# Fitting a nanobody to Prochlorococcus L-dopachrome isomerase

This site on L-dopachrome isomerase from Prochlorococcus poses a mixed chemical problem: its helices set oily side chains among charged ones, while a neighbouring loop is rich in lysine and arginine. A binder has to suit both surfaces at once. All structures and changes in binding here come from computation, not measurement.

Target sequence: MPYINLSTSAKVNDKDKLLEEISTLISSLTKKSRRFVMAKIDDNCQMYFDDATPSCFLEIKSIGSLNPSEMAKPISDFVYEKMGIPIDRIYLSFQDVPASLWAWNGRTFG

Starting nanobody: EVQLLESGGGEVQPGGSLRLSCAASGFTLSKYVMSWYRQAPGKQREWVSTILLSDFTYYAESVKGRFTISRDNAKNTLYLQMSSLRAEDTAVYYCARFDPDSDSESSGDDLLVWGQGTLVTVKP

Predicted complex (target, then binder):
């Protein structure tokens, strides 16, 4: 059950398209159905990372199925390709969440 | 019936090139996430490369810069162009389909549909 949040100081012009594409990428990387992926975009954020030029912070949470060392590059490349944000201005944070701490439809998965 | 049929494997010298093909039938290839995997003798099957519905591609670090995944939607065929081949690239290569819209609660390799494989041997 993956969650991805993309926060950026840049403007995202076609949010629906980007949400679909990043959901597909996360689905592919975790090998979980896209129907279980929640994706969120926060654009036009007030952000400072050494300066105020465009930057991006991504939070990725999942019940297992994370391999951060293999996932970081494809996700960073995706953000660069789709949004033009330089790779060295992208932070990613990965969190493996136990199934007992993730709930849906009023029940935990564990 | 969904089928994936790999071809193009063979023997090659170090530094050589090969192009693998995966002919898809029973489904429209461009509507799915498509990948290449490989399995060397005595080892677990490992992921090589993936192409998304949007044509975004990504690669395992061991092959990045040497392998290129692509597809031809008119021919319903997936490709893997391999160059600068090394002995470590010797493996059976598999085409795989992942349905990102599957209704299954399963995850991982159980959601994949596999081809039969094609052998690539890089001579020492």
């Amino acid at each position: 059950m993956p969650y991805i949040n993309l926060s950026t100081s840049a403007k995202v012009n076609d949010k629906d398209k980007l949400l679909e594409e990043i959901s597909t990428l996360i689905s592919s990387l975790t090998k979980k159905s896209r129907r279980f992926v929640m994706a969120k975009i926060d654009d036009n954020c007030q952000m400072y990372f050494d300066d105020a030029t465009p930057s991006c912070f991504l939070e990725i949470k999942s019940i297992g199925s994370l391999n951060p060392s293999e996932m970081a590059k494809p996700i960073s490349d995706f953000v660069y390709e789709k949004m033009g944000i330089p790779i060295d201005r992208i932070y990613l944070s990965f969190q493996d969440v136990p199934a007992s701490l993730w709930a849906w439809n009023g029940r935990t998965f564990g | 019936e969904v089928q994936l049929l790999e071809s193009g494997g063979g023997e090659v010298q170090p530094g050589g090139s090969l192009r693998l093909s995966c002919a898809a039938s029973g489904f429209t290839l461009s509507k799915y996430v498509m990948s290449w995997y490989r399995q060397a003798p005595g080892k677990q099957r490992e992921w090589v490369s993936t192409i998304l519905l949007s044509d975004f591609t990504y690669y395992a670090e061991s092959v990045k810069g040497r392998f290129t995944i692509s597809r031809d939607n008119a021919k319903n065929t997936l490709y893997l162009q391999m160059s600068s081949l090394r002995a470590e690239d010797t493996a059976v290569y598999y085409c795989a389909r992942f349905d990102p819209d599957s209704d299954s609660e399963s995850s991982g390799d159980d959601l994949l549909v596999w081809g039969q494989g094609t052998l690539v041997t890089v001579k020492p």

Numbering runs sequentially along each chain, without an antibody scheme. Swapped residues belong to the nanobody's binding loops, CDR2 (positions in the fifties) and CDR3 (98 onward), and the partners they touch belong to the target. Each candidate is compared with the baseline, the best design so far, and its swaps are kept only where stated.

## 1. Positions 52 and 107

Leu52 rests on the target's Leu25, and Ser107 grazes Lys31 and Lys32. What follows from swapping leucine 52 to alanine and serine 107 to threonine?

The pair is predicted to be severely damaging, with no reliable binding pose. Alanine may be too short to cover Leu25, though either swap could be responsible.

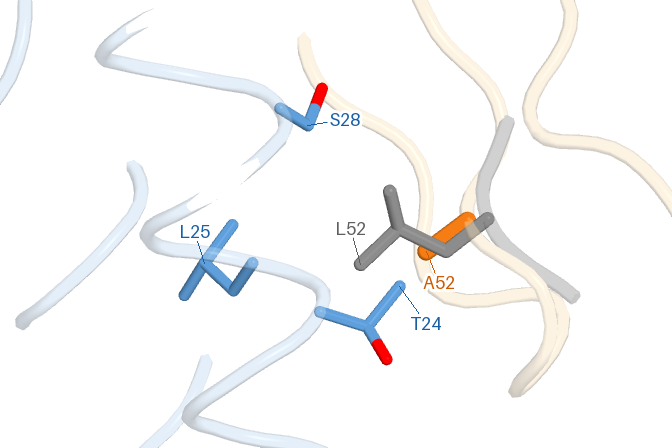
Leucine 52 to alanine, overlaid on the baseline pose, with the old side chain gray, the new one orange and target Thr24, Leu25 and Ser28 blue. In every panel, a dashed line is a polar contact in that particular model; the text counts only contacts that most of the models share.

## 2. Position 101

Asp101 forms a salt bridge with the target's Arg34. How does aspartate 101 to tyrosine fare?

This swap is predicted to be damaging. Tyrosine lies against Arg34 and hydrogen-bonds to it and to Glu20, but these neutral contacts apparently cannot replace the charge pairing.

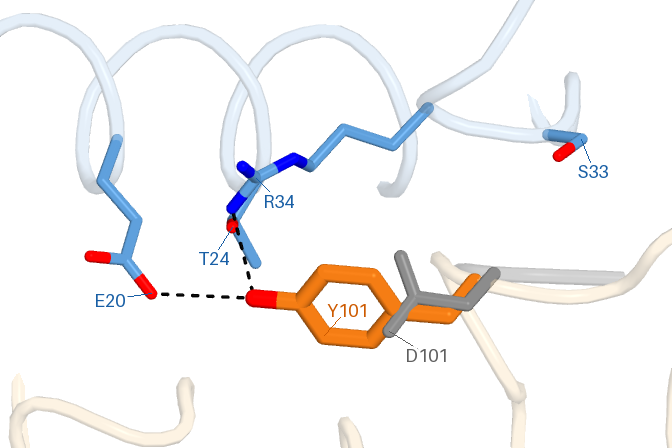
Aspartate 101 to tyrosine, near target Glu20 and Arg34.

## 3. Positions 52 and 56

Both residues touch the target's Leu25, and Phe56 also meets Asp77, Phe78 and Glu81. What about leucine 52 to isoleucine with phenylalanine 56 to tyrosine?

The prediction is heavy damage, and the nanobody cannot be placed with confidence. This helical patch may fit too closely for altered branching or an added hydroxyl.

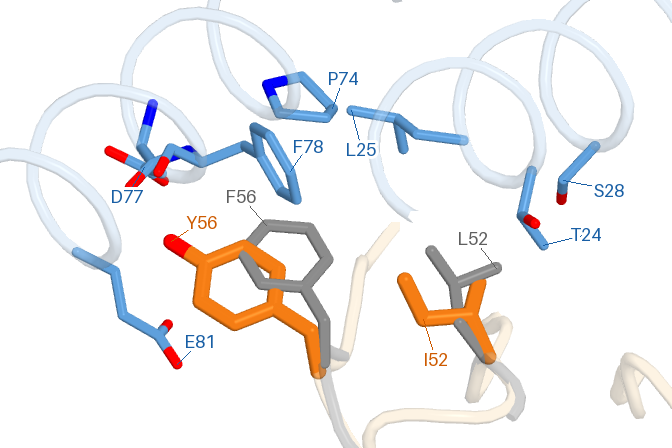
Leucine 52 to isoleucine and phenylalanine 56 to tyrosine, overlaid on the baseline pose near target Leu25 and Phe78.

## 4. Positions 100 and 107

The backbone of Pro100 hydrogen-bonds to the target's Ser33 and Arg34, while Ser107 brushes Lys31 and Lys32. What do proline 100 to valine and serine 107 to proline do?

Together they are predicted to be highly damaging. No dependable pose emerges, perhaps because removing one rigid proline and adding another reshapes CDR3.

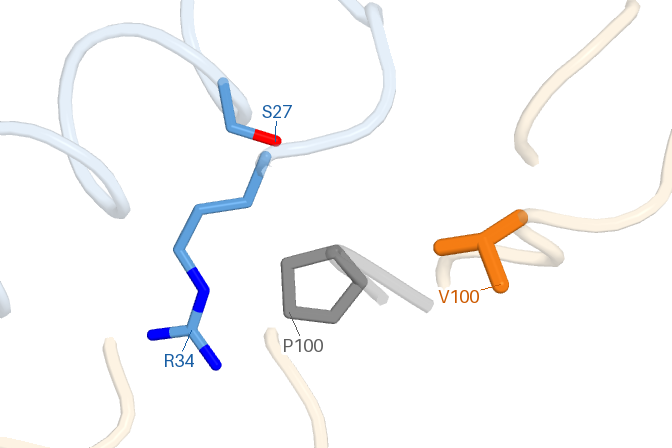
Proline 100 to valine, overlaid on the baseline pose near target Ser27 and Arg34.

## 5. Positions 54 and 108

Ser54 touches the target's Glu21, and Gly108 bonds backbone to backbone with Lys31. What happens with serine 54 to proline and glycine 108 to serine?

Severe damage is predicted, leaving no trustworthy pose. Both swaps restrict backbone angles, so either might distort its loop.

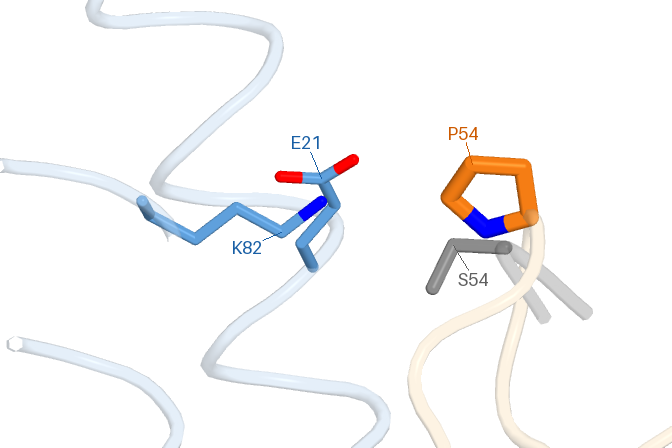
Serine 54 to proline, near target Glu21 and Lys82.

## 6. Position 103

Asp103 makes a salt bridge with the target's Arg35. What comes of aspartate 103 to proline?

The swap is predicted to be advantageous and enters the baseline. Proline only skims Arg35 and Phe36, but the binder's Val33 now meets target Ser28, and its Glu105 meets target Phe36. Proline may favor a loop shape that seats other residues better.

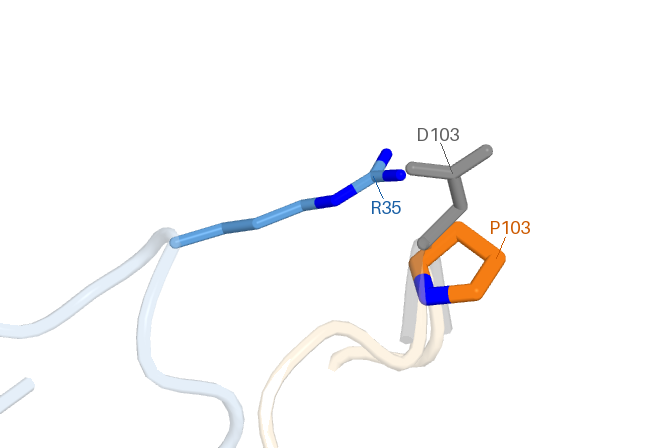
Aspartate 103 to proline, beside target Arg35.

## 7. Positions 58 and 103

Tyr58 covers the target's Leu25, Leu29 and Pro74 and hydrogen-bonds to Ser28; Pro103 skims Arg35 and Phe36. How do tyrosine 58 to leucine and proline 103 to tyrosine perform?

This candidate is predicted to be very damaging. Tyr103 gains a hydrogen bond to Arg35, but Leu58 loses Leu29 and Ser28. The binder's Phe56 trades Leu25 and Asp77 for Lys82, and its Val33 leaves Ser28, suggesting a poorer fit across the helices.

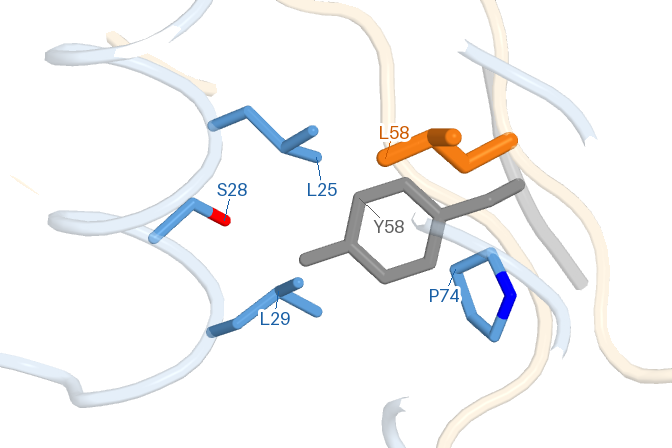
Tyrosine 58 to leucine, among target Leu25, Ser28, Leu29 and Pro74.

## 8. Positions 53 and 111

Leu53 only just reaches the target's Thr24, as Leu111 does Lys31. What is the effect of leucine 53 to serine and leucine 111 to tyrosine?

The predicted effect is damaging. Ser53 still grazes Thr24, and Tyr111 finds no lasting partner. These small contact changes do not explain the result.

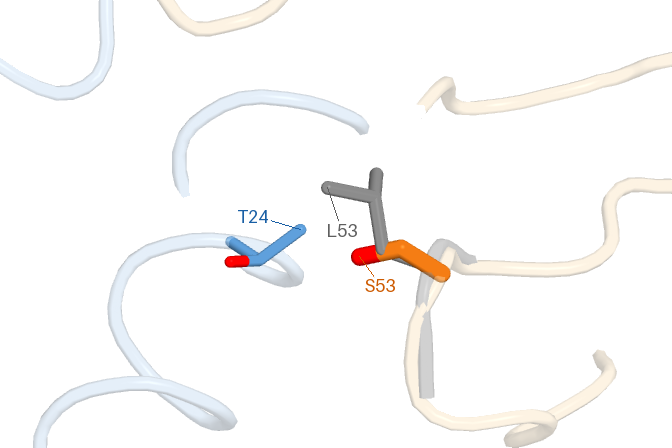
Leucine 53 to serine, beside target Thr24.

## 9. Positions 101 and 102

Asp101 pairs with the target's Arg34, and backbone hydrogen bonds link it to Arg35 and Ser102 to Ser33. What about aspartate 101 to glycine with serine 102 to arginine?

The combination is predicted to be severely damaging and yields no credible pose. Removing an acid while adding a positive charge probably suits this arginine-bearing loop poorly.

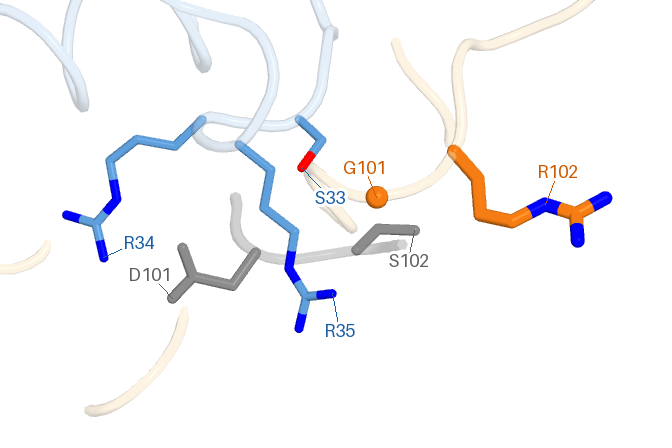
Aspartate 101 to glycine and serine 102 to arginine, overlaid on the baseline pose near target Ser33, Arg34 and Arg35.

## 10. Positions 54 and 107

Ser54 contacts the target's Glu21, and Ser107 now rests on Lys32. How do serine 54 to isoleucine and serine 107 to asparagine fare?

They are predicted to do heavy damage. Ile54 keeps Glu21, but Asn107 merely brushes Lys31 and Lys32, and the binder's Glu105 loses Phe36. CDR3 may have shifted away from the target.

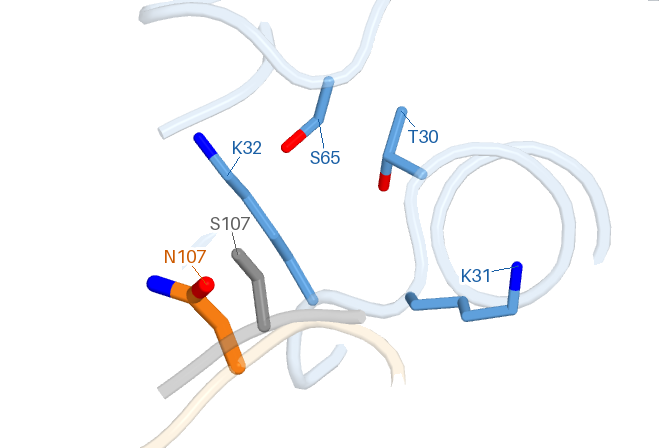
Serine 107 to asparagine, near target Lys31 and Lys32.

## 11. Position 54

With Ser54 against the target's Glu21, what does serine 54 to tyrosine do alone?

On this baseline it is predicted to be damaging. The ring touches Glu20 and Glu21 and hydrogen-bonds to Glu20. Covering those acids might cost more in lost hydration than the bond returns.

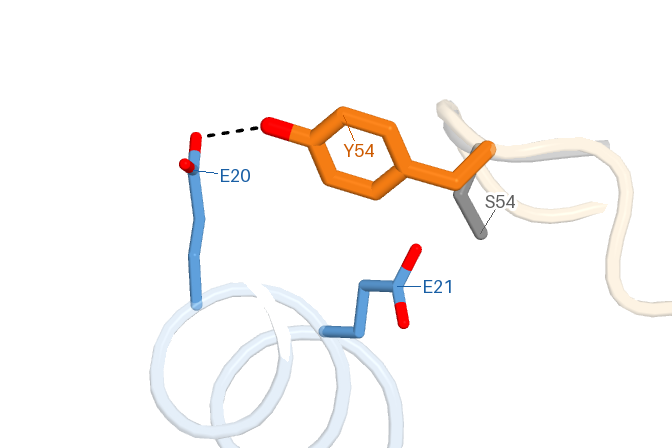
Serine 54 to tyrosine, beside target Glu20 and Glu21.

## 12. Positions 54 and 106

Ser54 meets the target's Glu21, while Ser106 lightly touches Lys31. What follows from serine 54 to phenylalanine and serine 106 to methionine?

The result is predicted to be highly damaging, with no settled pose. Oily groups may sit badly beside these charges, but neither swap is isolated.

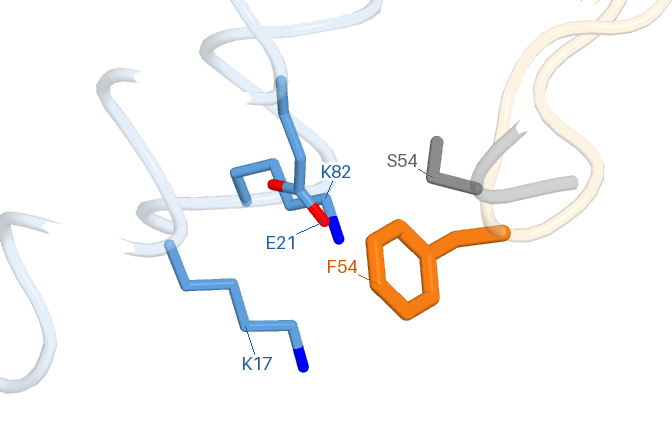
Serine 54 to phenylalanine, near target Lys17, Glu21 and Lys82.

## 13. Positions 56 and 98

Phe56 sits against the target's Leu25, Asp77, Phe78 and Glu81, and Phe98 against Ser27, Ser28, Lys31 and Lys32. What about phenylalanine 56 to leucine with phenylalanine 98 to tryptophan?

Major damage is predicted, and the pose becomes uncertain. Leucine may underfill one space, or tryptophan may crowd the other.

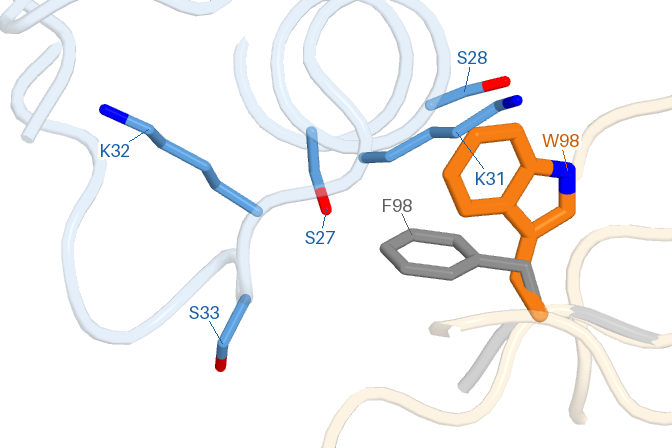
Phenylalanine 98 to tryptophan, overlaid on the baseline pose near target Ser27, Ser28, Lys31 and Lys32.

## 14. Positions 53 and 105

Leu53 grazes the target's Thr24, and Glu105 lies on Phe36. What do leucine 53 to proline and glutamate 105 to methionine bring?

The pair is predicted to be advantageous, and both swaps carry forward. Pro53 still only grazes Thr24, while Met105 nestles among Met1, Phe36 and Phe109. Methionine plausibly suits this oily cluster better than an acid does, though proline may also help by shaping CDR2.

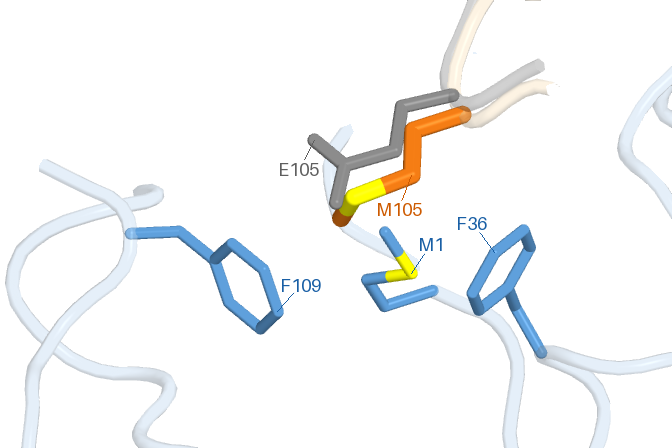
Glutamate 105 to methionine, among target Met1, Phe36 and Phe109.

## 15. Positions 54 and 100

Ser54 touches the target's Glu21, and Pro100 bonds through its backbone to Ser33 and Arg34. How do serine 54 to tyrosine and proline 100 to glutamine fare?

This candidate is predicted to be advantageous and becomes the baseline. Tyr54 hydrogen-bonds to the backbone of Glu21 and lies against Glu21, Thr24, Phe78 and Lys82. Gln100 keeps the backbone bonds and also leans on Arg34. The binder's Pro53, Pro103 and Met105 gain packing against Thr24, Arg35 and Trp104, respectively.

The tyrosine sits differently than in candidate 11, perhaps redirected by the neighbouring Pro53. Its contribution cannot be separated from that of Gln100.

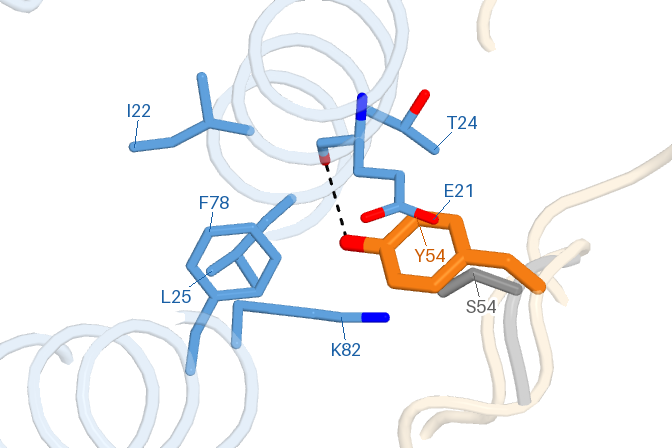
Serine 54 to tyrosine, among target Glu21, Thr24, Phe78 and Lys82.

## 16. Positions 54 and 56

Tyr54 spans the target's Glu21, Thr24, Phe78 and Lys82, beside Phe56 on Leu25, Asp77, Phe78 and Glu81. What happens with tyrosine 54 to lysine and phenylalanine 56 to tyrosine?

These swaps are predicted to be very damaging, giving no reliable pose. Losing the ring at 54 may matter, as may the hydroxyl at 56, which candidate 3 also carries.

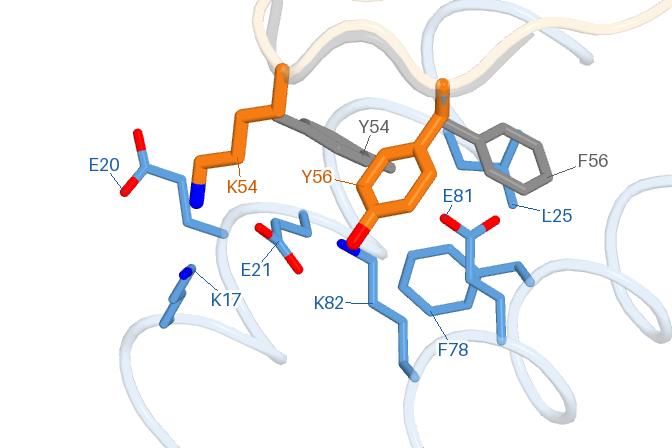
Tyrosine 54 to lysine and phenylalanine 56 to tyrosine, overlaid on the baseline pose near target Glu21, Leu25, Phe78 and Glu81.

## 17. Positions 102 and 108

Backbone hydrogen bonds join Ser102 to the target's Ser33 and Gly108 to Lys31. What comes of serine 102 to methionine and glycine 108 to arginine?

The prediction is severe damage, without a convincing pose. The loop may need glycine's flexibility, consistent with candidate 5, and arginine could be repelled by the target's lysines. Methionine may contribute too.

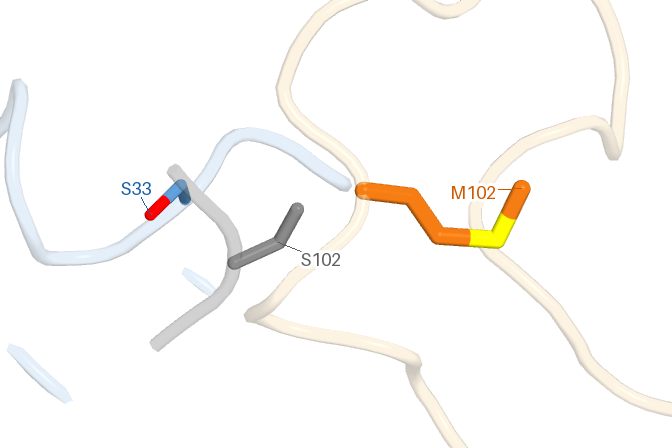
Serine 102 to methionine, overlaid on the baseline pose beside target Ser33.

## What this target asks of a binder

Candidate 15 is the best design overall, with a large predicted advantage over the start. It carries the new residues Pro53, Tyr54, Gln100, Pro103 and Met105, and its interface is modelled with confidence.

Final sequence: EVQLLESGGGEVQPGGSLRLSCAASGFTLSKYVMSWYRQAPGKQREWVSTILPYDFTYYAESVKGRFTISRDNAKNTLYLQMSSLRAEDTAVYYCARFDQDSPSMSSGDDLLVWGQGTLVTVKP

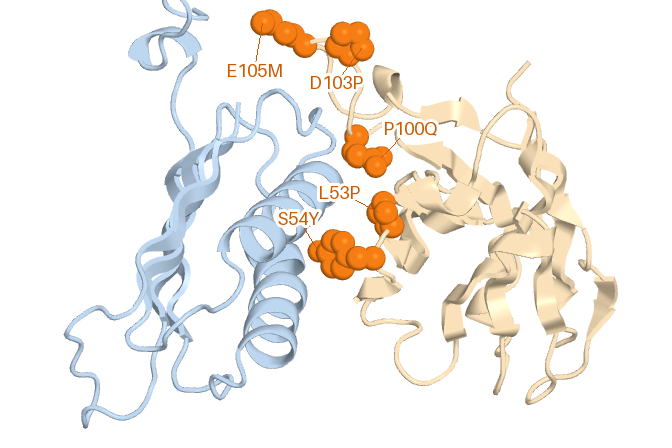
The final complex, with the target pale blue, the binder pale orange and side chains that differ from the start as orange spheres.

Against the helices, the predictions favor closely fitted hydrophobic and aromatic side chains: the binder's Leu52, Phe56 and Tyr58 around target Leu25, and its Phe98 near target Ser28. Tyrosine at 54 appears to suit only a setting where it reaches target Phe78.

Along the positive loop, they favor an acid at binder position 101 facing target Arg34, backbone hydrogen bonds from positions 100, 101, 102 and 108, and proline at 103. A flexible, oily side chain at 105 seems to suit the target's Met1, Phe36, Trp104 and Phe109.

The predictions discourage reshaping the side chains at 52, 56, 58 and 98, replacing Gly108, enlarging Ser107, and bringing arginine toward the positive loop. These cautions all come from paired swaps, so the blame on any one position remains an inference.